A binder to this site on a TF-B3 domain-containing protein from Salicaceae faced a problem of mixed chemistry. Exposed strands carried nonpolar side chains beside charged ones, so covering the former risked stripping water from the latter without supplying a partner. All structures and binding outcomes described here were computed, and none came from an assay.

Target sequence: MEQVAMEKALSKSDATNNRMELPMESLRNFPIPDGQNYFEFVAMDTVDRPWEFKVSTRNEGKYKKPWMSGQWGSYAHEKGLKKGDRVKLIMQVEGNGVRSYRITAERNLAMGIWIPVEDFAS

Starting antibody Fv: VH: EVQLVQSGAEVKKPGASVKVSCKASGYTSLTGPIHWVRQAPGQGLEWIGYIVPNFGKPTYRRKFQGRVTMTADTSTSTVYMELSSLRSEDTAVYYCARLLFGDGGDGAFAYWGQGTLVTVSS VL: DVQVTQSPSSLSASVGDRVTITCRSSQSVIDYNGINRLSWYLHKPGKAPQLLIYEASTRASGVPDRFSGSGSGTDFTLTISSLQPEDFATYYCQQNNGQTYTFGQGTKVEIK

The two are predicted to dock like this:
């Protein structure tokens, strides 16, 4: 069964940098192995292109701040992402316990109508 | 960490097919694409394509489109590459390989199978 | 498609020599993050290729300090500062753009 592992409307920094800030509540869907501070995974986009991402944590002041890197900058560039675009990671736990991820990005056309960013290719 | 163990050498006649297996083990053995690369005698390394095992989705170099089929069995952590309509020039050592996951989405082949010699002769 | 050309195709050298191999890509290999997507491999007959350098200049784990990579964009160099007996092999550079993976034709380093 598929479930939303992460959903976020991008900040300008998210859309222009080589990493995005991961919502703290999403971290449980990216299980960091004992002895390290990151989790590597592959997500397939809407045209079945694989993207390699890395979710990591670091202390920022007195608490952890999770972020997603790896091919994030390349994905954001390839899809032409902008501030306000909505990115989702959709997760399914397979029969062997392995997590499978898909990534989508949508843009607000008007008044809460969201369409795939690929449909804005002009 | 990641180990890739391939099936044994094969001798085939022109027009036949060959199916080479690659069993992955280790911490993140099936979380990302498994690639295939070959080397014919006296030639350099040649990339064939990859499969993303959890999705069963291959991508083939155009040269091999129509002759190559890649599949995965996630229950046994094994991927397969089948090459059909064999010709003498398909004689080569065939390798499976896995990319190094690093900051910035590195695309270097850090993990390699031991190679499988396929000989095509009449 | 991106083409990758190595020079020289072969060379003869003695133990202790400094060896330089060049690699030229027909297109820049710098990704959007500013990382050069170029790697170097060592390959001996009967063995799998071994990763030496990735991201143009980063040594892979366990690779001796005598191996170094440099360059950016389209022009890259692998340097072996003092050739050892185990370094006689064929060397490949390789680019990737996330969709395709292209190896150079190889440089064979032979004992003089």
């Amino acid at each position: 069964m598929e479930q939303v592992a992460m959903e976020k409307a991008l900040s300008k920094s998210d859309a222009t940098n080589n990493r995005m800030e991961l919502p703290m509540e999403s971290l449980r869907n990216f299980p960091i192995p004992d002895g390290q501070n990151y989790f590597e995974f592959v997500a397939m986009d809407t045209v079945d292109r694989p993207w390699e991402f890395k979710v990591s944590t670091r202390n920022e002041g007195k608490y952890k701040k999770p972020w997603m890197s790896g091919q994030w900058g390349s994905y954001a560039h390839e899809k032409g992402l902008k501030k306000g675009d909505r990115v989702k990671l959709i997760m399914q736990v397979e029969g062997n316990g392995v997590r499978s991820y898909r990534i989508t990005a949508e843009r607000n056309l008007a008044m809460g109508i969201w369409i795939p960013v690929e449909d804005f290719a002009s | 960490e990641v180990q890739l163990v391939q099936s044994g050498a094969e001798v085939k006649k022109p027009g036949a097919s060959v199916k080479v297996s690659c069993k992955a083990s280790g911490y993140t053995s099936l979380t990302g694409p498994i690639h295939w690369v070959r080397q014919a005698p006296g030639q350099g390394l040649e990339w064939i394509g990859y499969i993303v095992p959890n999705f069963g989705k291959p991508t083939y170099r155009r040269k091999f489109q129509g002759r190559v089929t890649m599949t995965a069995d996630t229950s046994t952590s094994t991927v397969y590459m089948e090459l059909s309509s064999l010709r003498s020039e398909d004689t080569a050592v065939y390798y499976c390989a896995r990319l190094l996951f690093g900051d910035g989405g590195d695309g270097a082949f850090a993990y390699w199978g031991q190679g499988t010699l396929v000989t095509v002769s009449s | 498609d991106v083409q990758v050309t190595q020079s020289p195709s072969s060379l003869s050298a003695s133990v202790g020599d400094r060896v330089t191999i060049t690699c030229r890509s027909s297109q820049s290999v710098i990704d959007y993050n500013g990382i050069n997507r170029l790697s170097w491999y060592l390959h001996k007959p009967g063995k799998a290729p071994q990763l030496l350098i990735y991201e143009a200049s980063t040594r892979a784990s366990g690779v001796p300090d005598r191996f170094s990579g440099s360059g950016s964009g389209t022009d890259f160099t692998l340097t072996i500062s003092s050739l050892q007996p185990e370094d006689f092999a064929t060397y490949y550079c390789q680019q990737n753009n996330g969709q395709t993976y292209t190896f150079g034709q190889g440089t064979k380093v032979e004992i003089k």

Numbering is sequential along each chain. Antibody residues are marked heavy or light, and unmarked residues belong to the target. Each step mutated the working design, the best found up to that point.

## Step 1: heavy F101→R, light Y32→Q

Heavy F101, in CDR-H3, lay against E40 and E52, while light Y32, in CDR-L1, rested on H77. Replacing both greatly reduced predicted binding, and the starting design was retained. The variant could not be placed reliably, so the loss of aromatic packing was only a possible explanation.

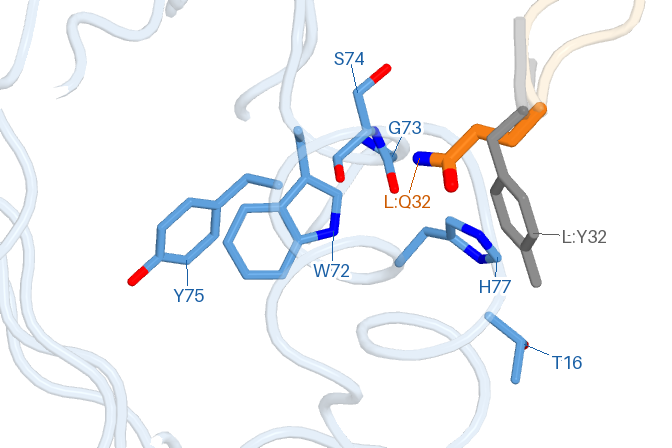
Light Y32→Q is overlaid on the earlier pose near G73, S74 and H77, with the old side chain gray, the new one orange and target residues blue. Dashes in these pictures mark polar contacts in a single prediction; the discussion ignores those that don't recur across predictions.

## Step 2: heavy P33→K, heavy G107→D

Heavy P33, in CDR-H1, contacted P50, whereas heavy G107, in CDR-H3, had no persistent partner. The pair was predicted to be neutral and was not kept. The lysine lay against E52 and heavy T31 gained backbone hydrogen bonds to E40 and V42, but heavy V52 left P50. These gains and losses may have cancelled.

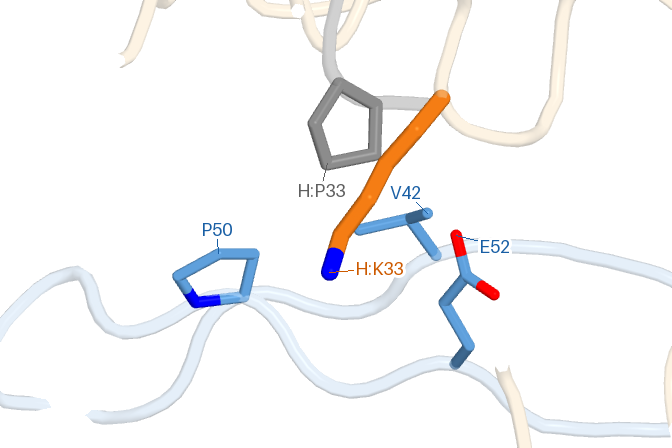
Heavy P33→K is shown with V42, P50 and E52.

## Step 3: heavy F55→Y, light Y32→Q

Heavy F55, in CDR-H2, covered M44, S100 and R102, and light Y32 met H77. The variant underperformed in silico and was discarded. No dependable pose emerged to explain why, although the light-chain glutamine was shared with step 1.

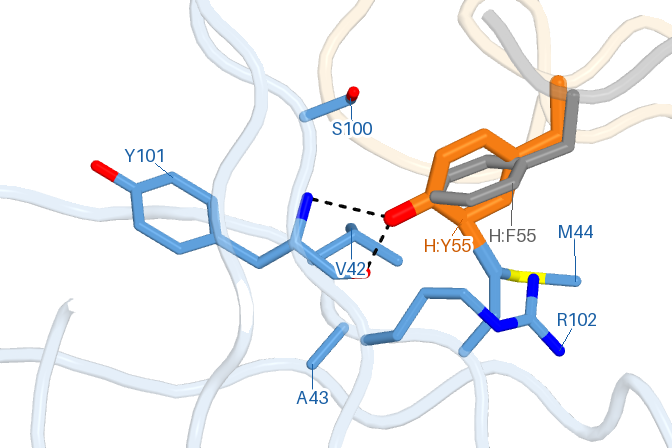
Heavy F55→Y appears beside M44, S100 and R102.

## Step 4: heavy T31→L, heavy G102→T

Heavy T31, in CDR-H1, only grazed V42, as heavy G102, in CDR-H3, did G70. Predicted binding was improved, and both mutations entered the working design. The leucine brushed E40, F41, V42 and V98, the new threonine made no lasting contact, and light N33 gained a hydrogen bond to N18. Leucine may have suited this largely nonpolar patch, but such faint contacts explained little.

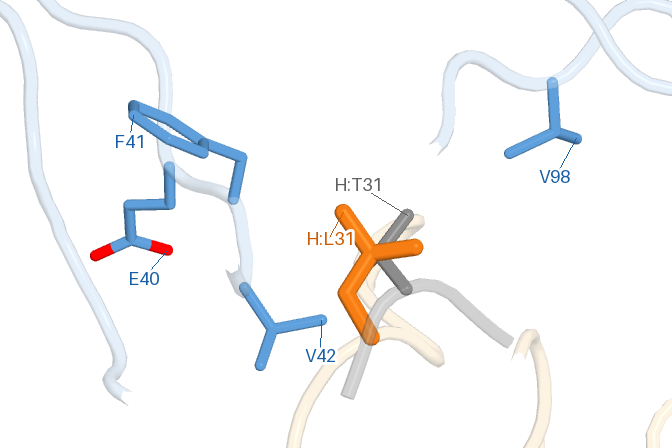
Heavy T31→L is drawn among E40, F41, V42 and V98.

## Step 5: heavy G32→L, light D31→Y

Heavy G32, in CDR-H1, scarcely reached E52, and light D31, in CDR-L1, had no stable contact. Together the mutations were expected to enhance affinity, and both were carried forward. The leucine settled against E40, F41 and E52, while the tyrosine contacted S74 and hydrogen-bonded to E78. Heavy L31 also reached F39. Broader coverage of strand and helix probably outweighed the losses, which included a salt bridge between heavy R98 and E52.

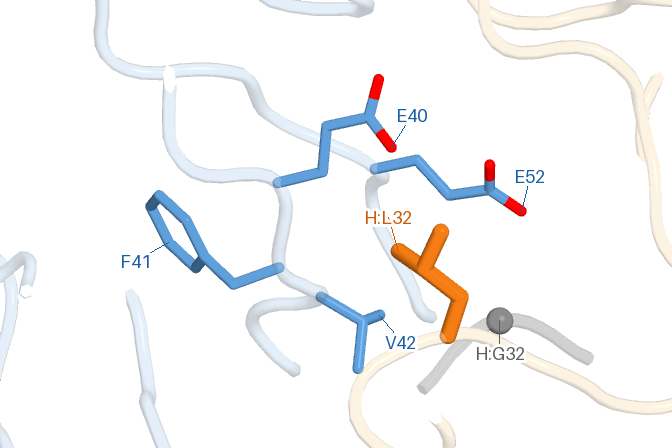
Heavy G32→L is shown with E40, F41 and E52.

## Step 6: heavy G105→D, light Y31→G

Heavy G105, in CDR-H3, skimmed G70 and Q71, while light Y31 engaged S74 and E78. This combination was predicted to be deleterious and was dropped. The aspartate hydrogen-bonded to S74, but the glycine retained none of the tyrosine's contacts, and light Y32 lost its bond to the G73 backbone. The new polar contacts apparently could not replace the ring.

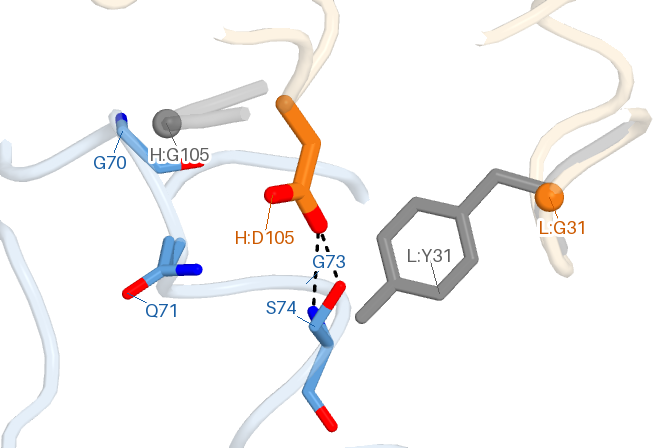
Heavy G105→D and light Y31→G appear near G70, Q71 and S74, with the earlier binder overlaid on the new pose.

## Step 7: heavy F55→Y, heavy G105→D

Heavy F55 sat against M44, S100, Y101 and R102, and heavy G105 lay at the edge of G70 and Q71. The variant was far inferior by the score and was rejected. Its tyrosine hydrogen-bonded to the V42 and Y101 backbones but no longer rested on R102, while the aspartate again bonded to S74. Dehydrating these polar groups may have cost more than their bonds returned.

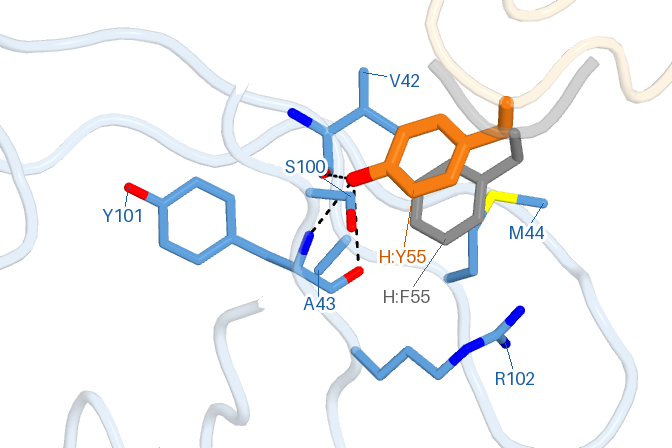
Heavy F55→Y is drawn with V42, M44, Y101 and R102.

## Step 8: heavy L31→Q, heavy K57→Y

Heavy L31 touched F39 and paired its backbone with that of V42. Heavy K57, in CDR-H2, lay along M44 and formed a salt bridge with D48. Predicted binding was sharply reduced, so neither mutation was kept. The glutamine preserved the backbone bond but lost F39, and the tyrosine contacted M44 and D48 without pairing charges. Either the nonpolar or the ionic loss could have been responsible.

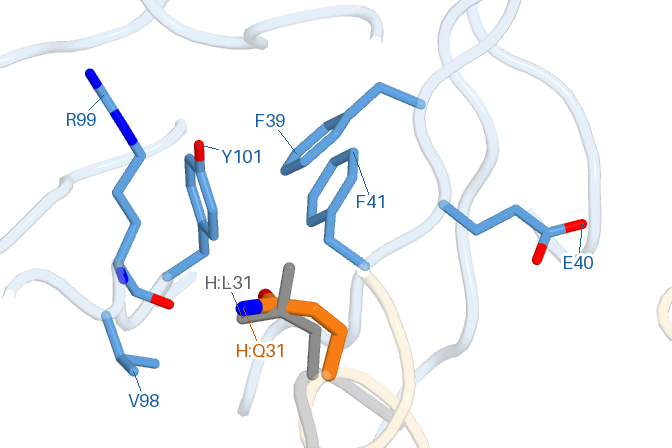
Heavy L31→Q is shown near F39, F41 and V98.

## Step 9: heavy L31→Q, heavy V52→I

Heavy L31, the partner of F39 and V42, was next mutated alongside heavy V52, which met V42, M44 and P50 from CDR-H2. The pair was expected to reduce affinity greatly and was set aside. The glutamine bonded to the R99 backbone instead, the isoleucine lost M44, and heavy L32 left F41. Taken with step 8, this suggested a nonpolar preference at heavy position 31, although glutamine was never tested alone.

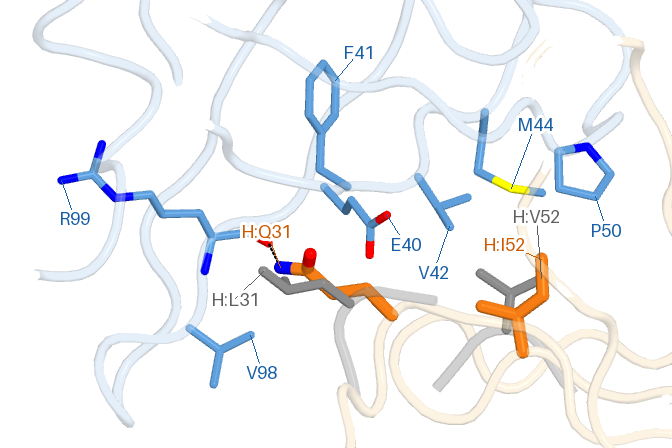
Heavy L31→Q and heavy V52→I appear with V42, M44, P50 and R99.

## Step 10: heavy L32→K, light Y32→N

Heavy L32 contacted E40, F41 and E52. Light Y32 lay across G73, S74 and H77, hydrogen-bonding to the G73 and S74 backbones. The variant underperformed the working design in silico and did not replace it. The lysine formed a salt bridge with E40 but relinquished F41, the asparagine lost S74, and heavy L31 left F39. Charge pairing seemingly failed to compensate for the diminished packing.

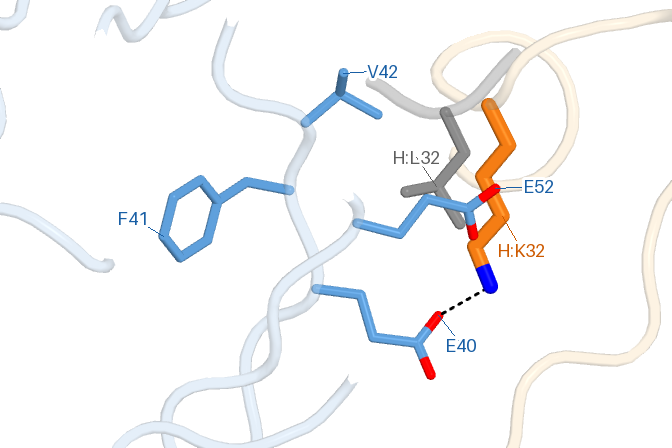
Heavy L32→K is drawn beside E40, F41 and E52.

## Step 11: heavy P33→K, light N97→D

Heavy P33 now rested on E52, while light N97, in CDR-L3, had no regular contact with the target. These mutations were predicted to be beneficial, and both joined the working design. The lysine lay against P50 and E52, and its backbone hydrogen-bonded to E52, plausibly through the amide hydrogen that proline lacks. Heavy Y27 also bonded to the R99 backbone, and heavy T28 reached F39. Because the same lysine belonged to a neutral pair in step 2, the gain may have depended on the neighboring leucines or on the different accompanying mutation.

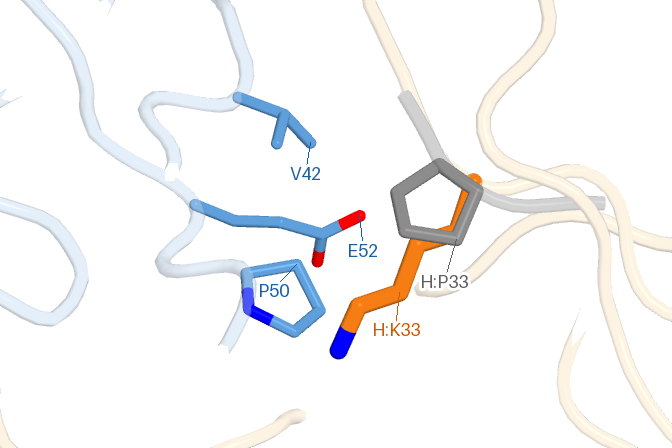
Heavy P33→K appears alongside V42, P50 and E52.

## Step 12: heavy Y50→K, light Y32→N

Heavy Y50, in CDR-H2, leaned on P50, and light Y32 engaged G73, S74 and H77. Their replacement was predicted to be strongly deleterious, and both tyrosines stayed. The lysine still reached P50, but the asparagine made only glancing contacts, and heavy Y27 lost its bonds to the G97 and R99 backbones. A short amide probably could not span the helix as tyrosine had, although the lysine may have contributed too.

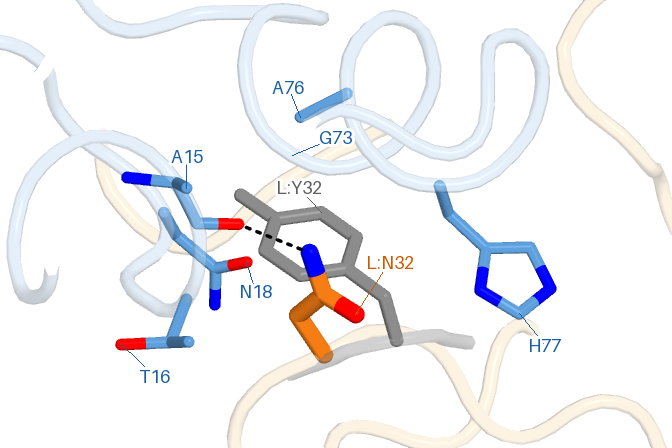
Light Y32→N is shown near N18, G73 and H77, with the earlier binder overlaid on the new pose.

## Step 13: heavy V52→F, heavy N54→D

Within CDR-H2, heavy V52 touched V42, M44 and P50, and heavy N54 hydrogen-bonded to the R99 backbone. Predicted binding was reduced, leaving the working design in place. The pose shifted, the phenylalanine exchanged M44 for E52, and the aspartate had no stable partner. The ring may have been too bulky, and aspartate lacks the side-chain donor that asparagine probably used.

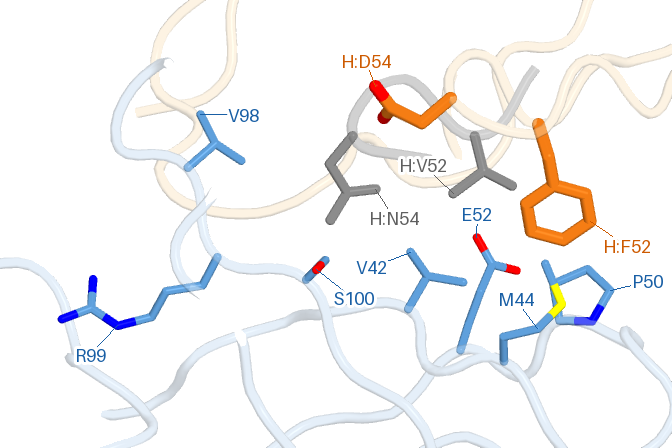
Heavy V52→F and heavy N54→D are drawn with M44, P50, E52 and R99.

## Step 14: heavy L32→G, heavy K33→P

These mutations restored the starting residues where heavy L32 covered E40 and F41 and heavy K33 engaged P50 and E52. The reversion was inferior by the score and was not adopted. Glycine merely grazed V42, while proline kept the packing but lost the backbone bond to E52. This agreed with the readings of steps 5 and 11 without separating the two positions.

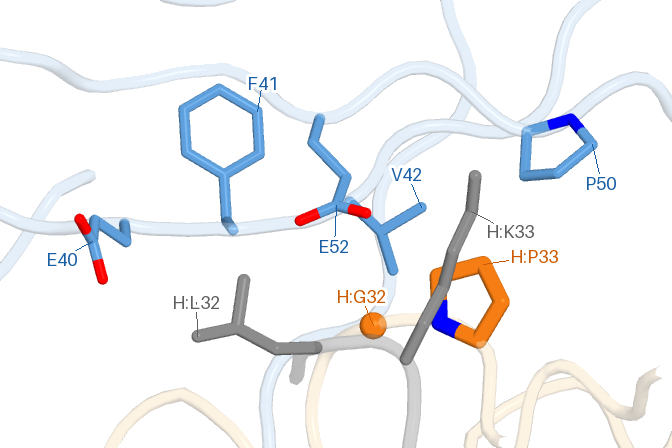
Heavy L32→G and heavy K33→P appear with E40, F41, P50 and E52.

## Step 15: heavy N54→L, heavy K57→Q

Heavy N54 bonded to the R99 backbone, while heavy K57 contacted M44 and bonded to the D48 backbone. The mutations were expected to reduce affinity and were discarded. The glutamine preserved the lysine's contacts, whereas the leucine traded the hydrogen bond for contact with V98 and S100. Heavy Y27 also lost its backbone partners. As in step 13, the missing asparagine was a plausible cause, though removing a positive charge near D48 could also have mattered.

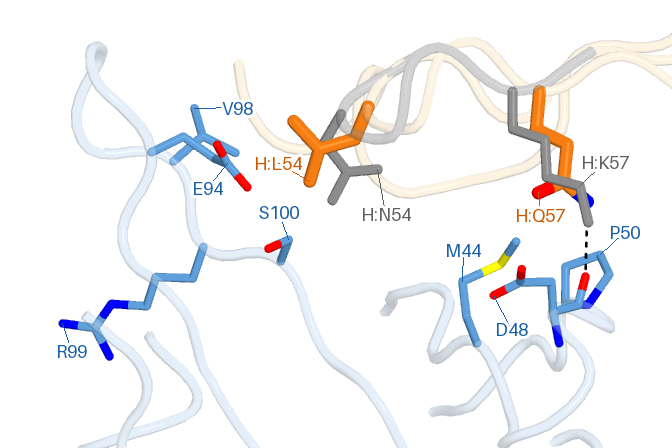
Heavy N54→L and heavy K57→Q are shown with M44, D48, V98, R99 and S100.

## The resulting design

The design from step 11 was the best overall and far outperformed the start in silico. It carried heavy T31→L, G32→L, P33→K and G102→T, together with light D31→Y and N97→D.

Final sequence: VH: EVQLVQSGAEVKKPGASVKVSCKASGYTSLLLKIHWVRQAPGQGLEWIGYIVPNFGKPTYRRKFQGRVTMTADTSTSTVYMELSSLRSEDTAVYYCARLLFTDGGDGAFAYWGQGTLVTVSS VL: DVQVTQSPSSLSASVGDRVTITCRSSQSVIYYNGINRLSWYLHKPGKAPQLLIYEASTRASGVPDRFSGSGSGTDFTLTISSLQPEDFATYYCQQNDGQTYTFGQGTKVEIK

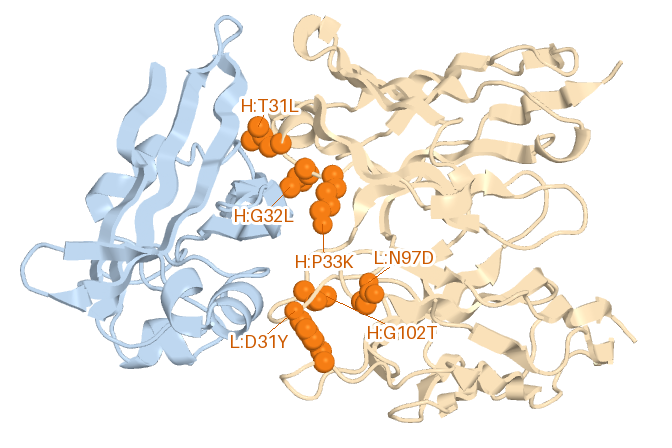
The final complex is shown with the target pale blue, the binder pale orange and the side chains that differ from the start as orange spheres.

Because mutations came in pairs, the preferences at single positions remained inferences. The predictions favored leucines at heavy positions 31 and 32 over F39, E40 and F41, followed by a lysine at heavy position 33 whose backbone could bond to E52. In CDR-H2, they favored compact heavy V52 and nonpolar heavy F55 around M44, the amide of heavy N54 by the R99 backbone, and cationic heavy K57 near D48. Light Y31 and light Y32 suited the helix from G73 to E78 by combining packing with hydrogen bonds. The rings of heavy Y50 and heavy F101 were also retained, on thinner evidence.

The predictions disfavored shrinking the CDR-L1 tyrosines, enlarging heavy V52, placing aspartate at heavy position 105, and adding polar groups at nonpolar contacts, even where a new hydrogen bond or salt bridge formed.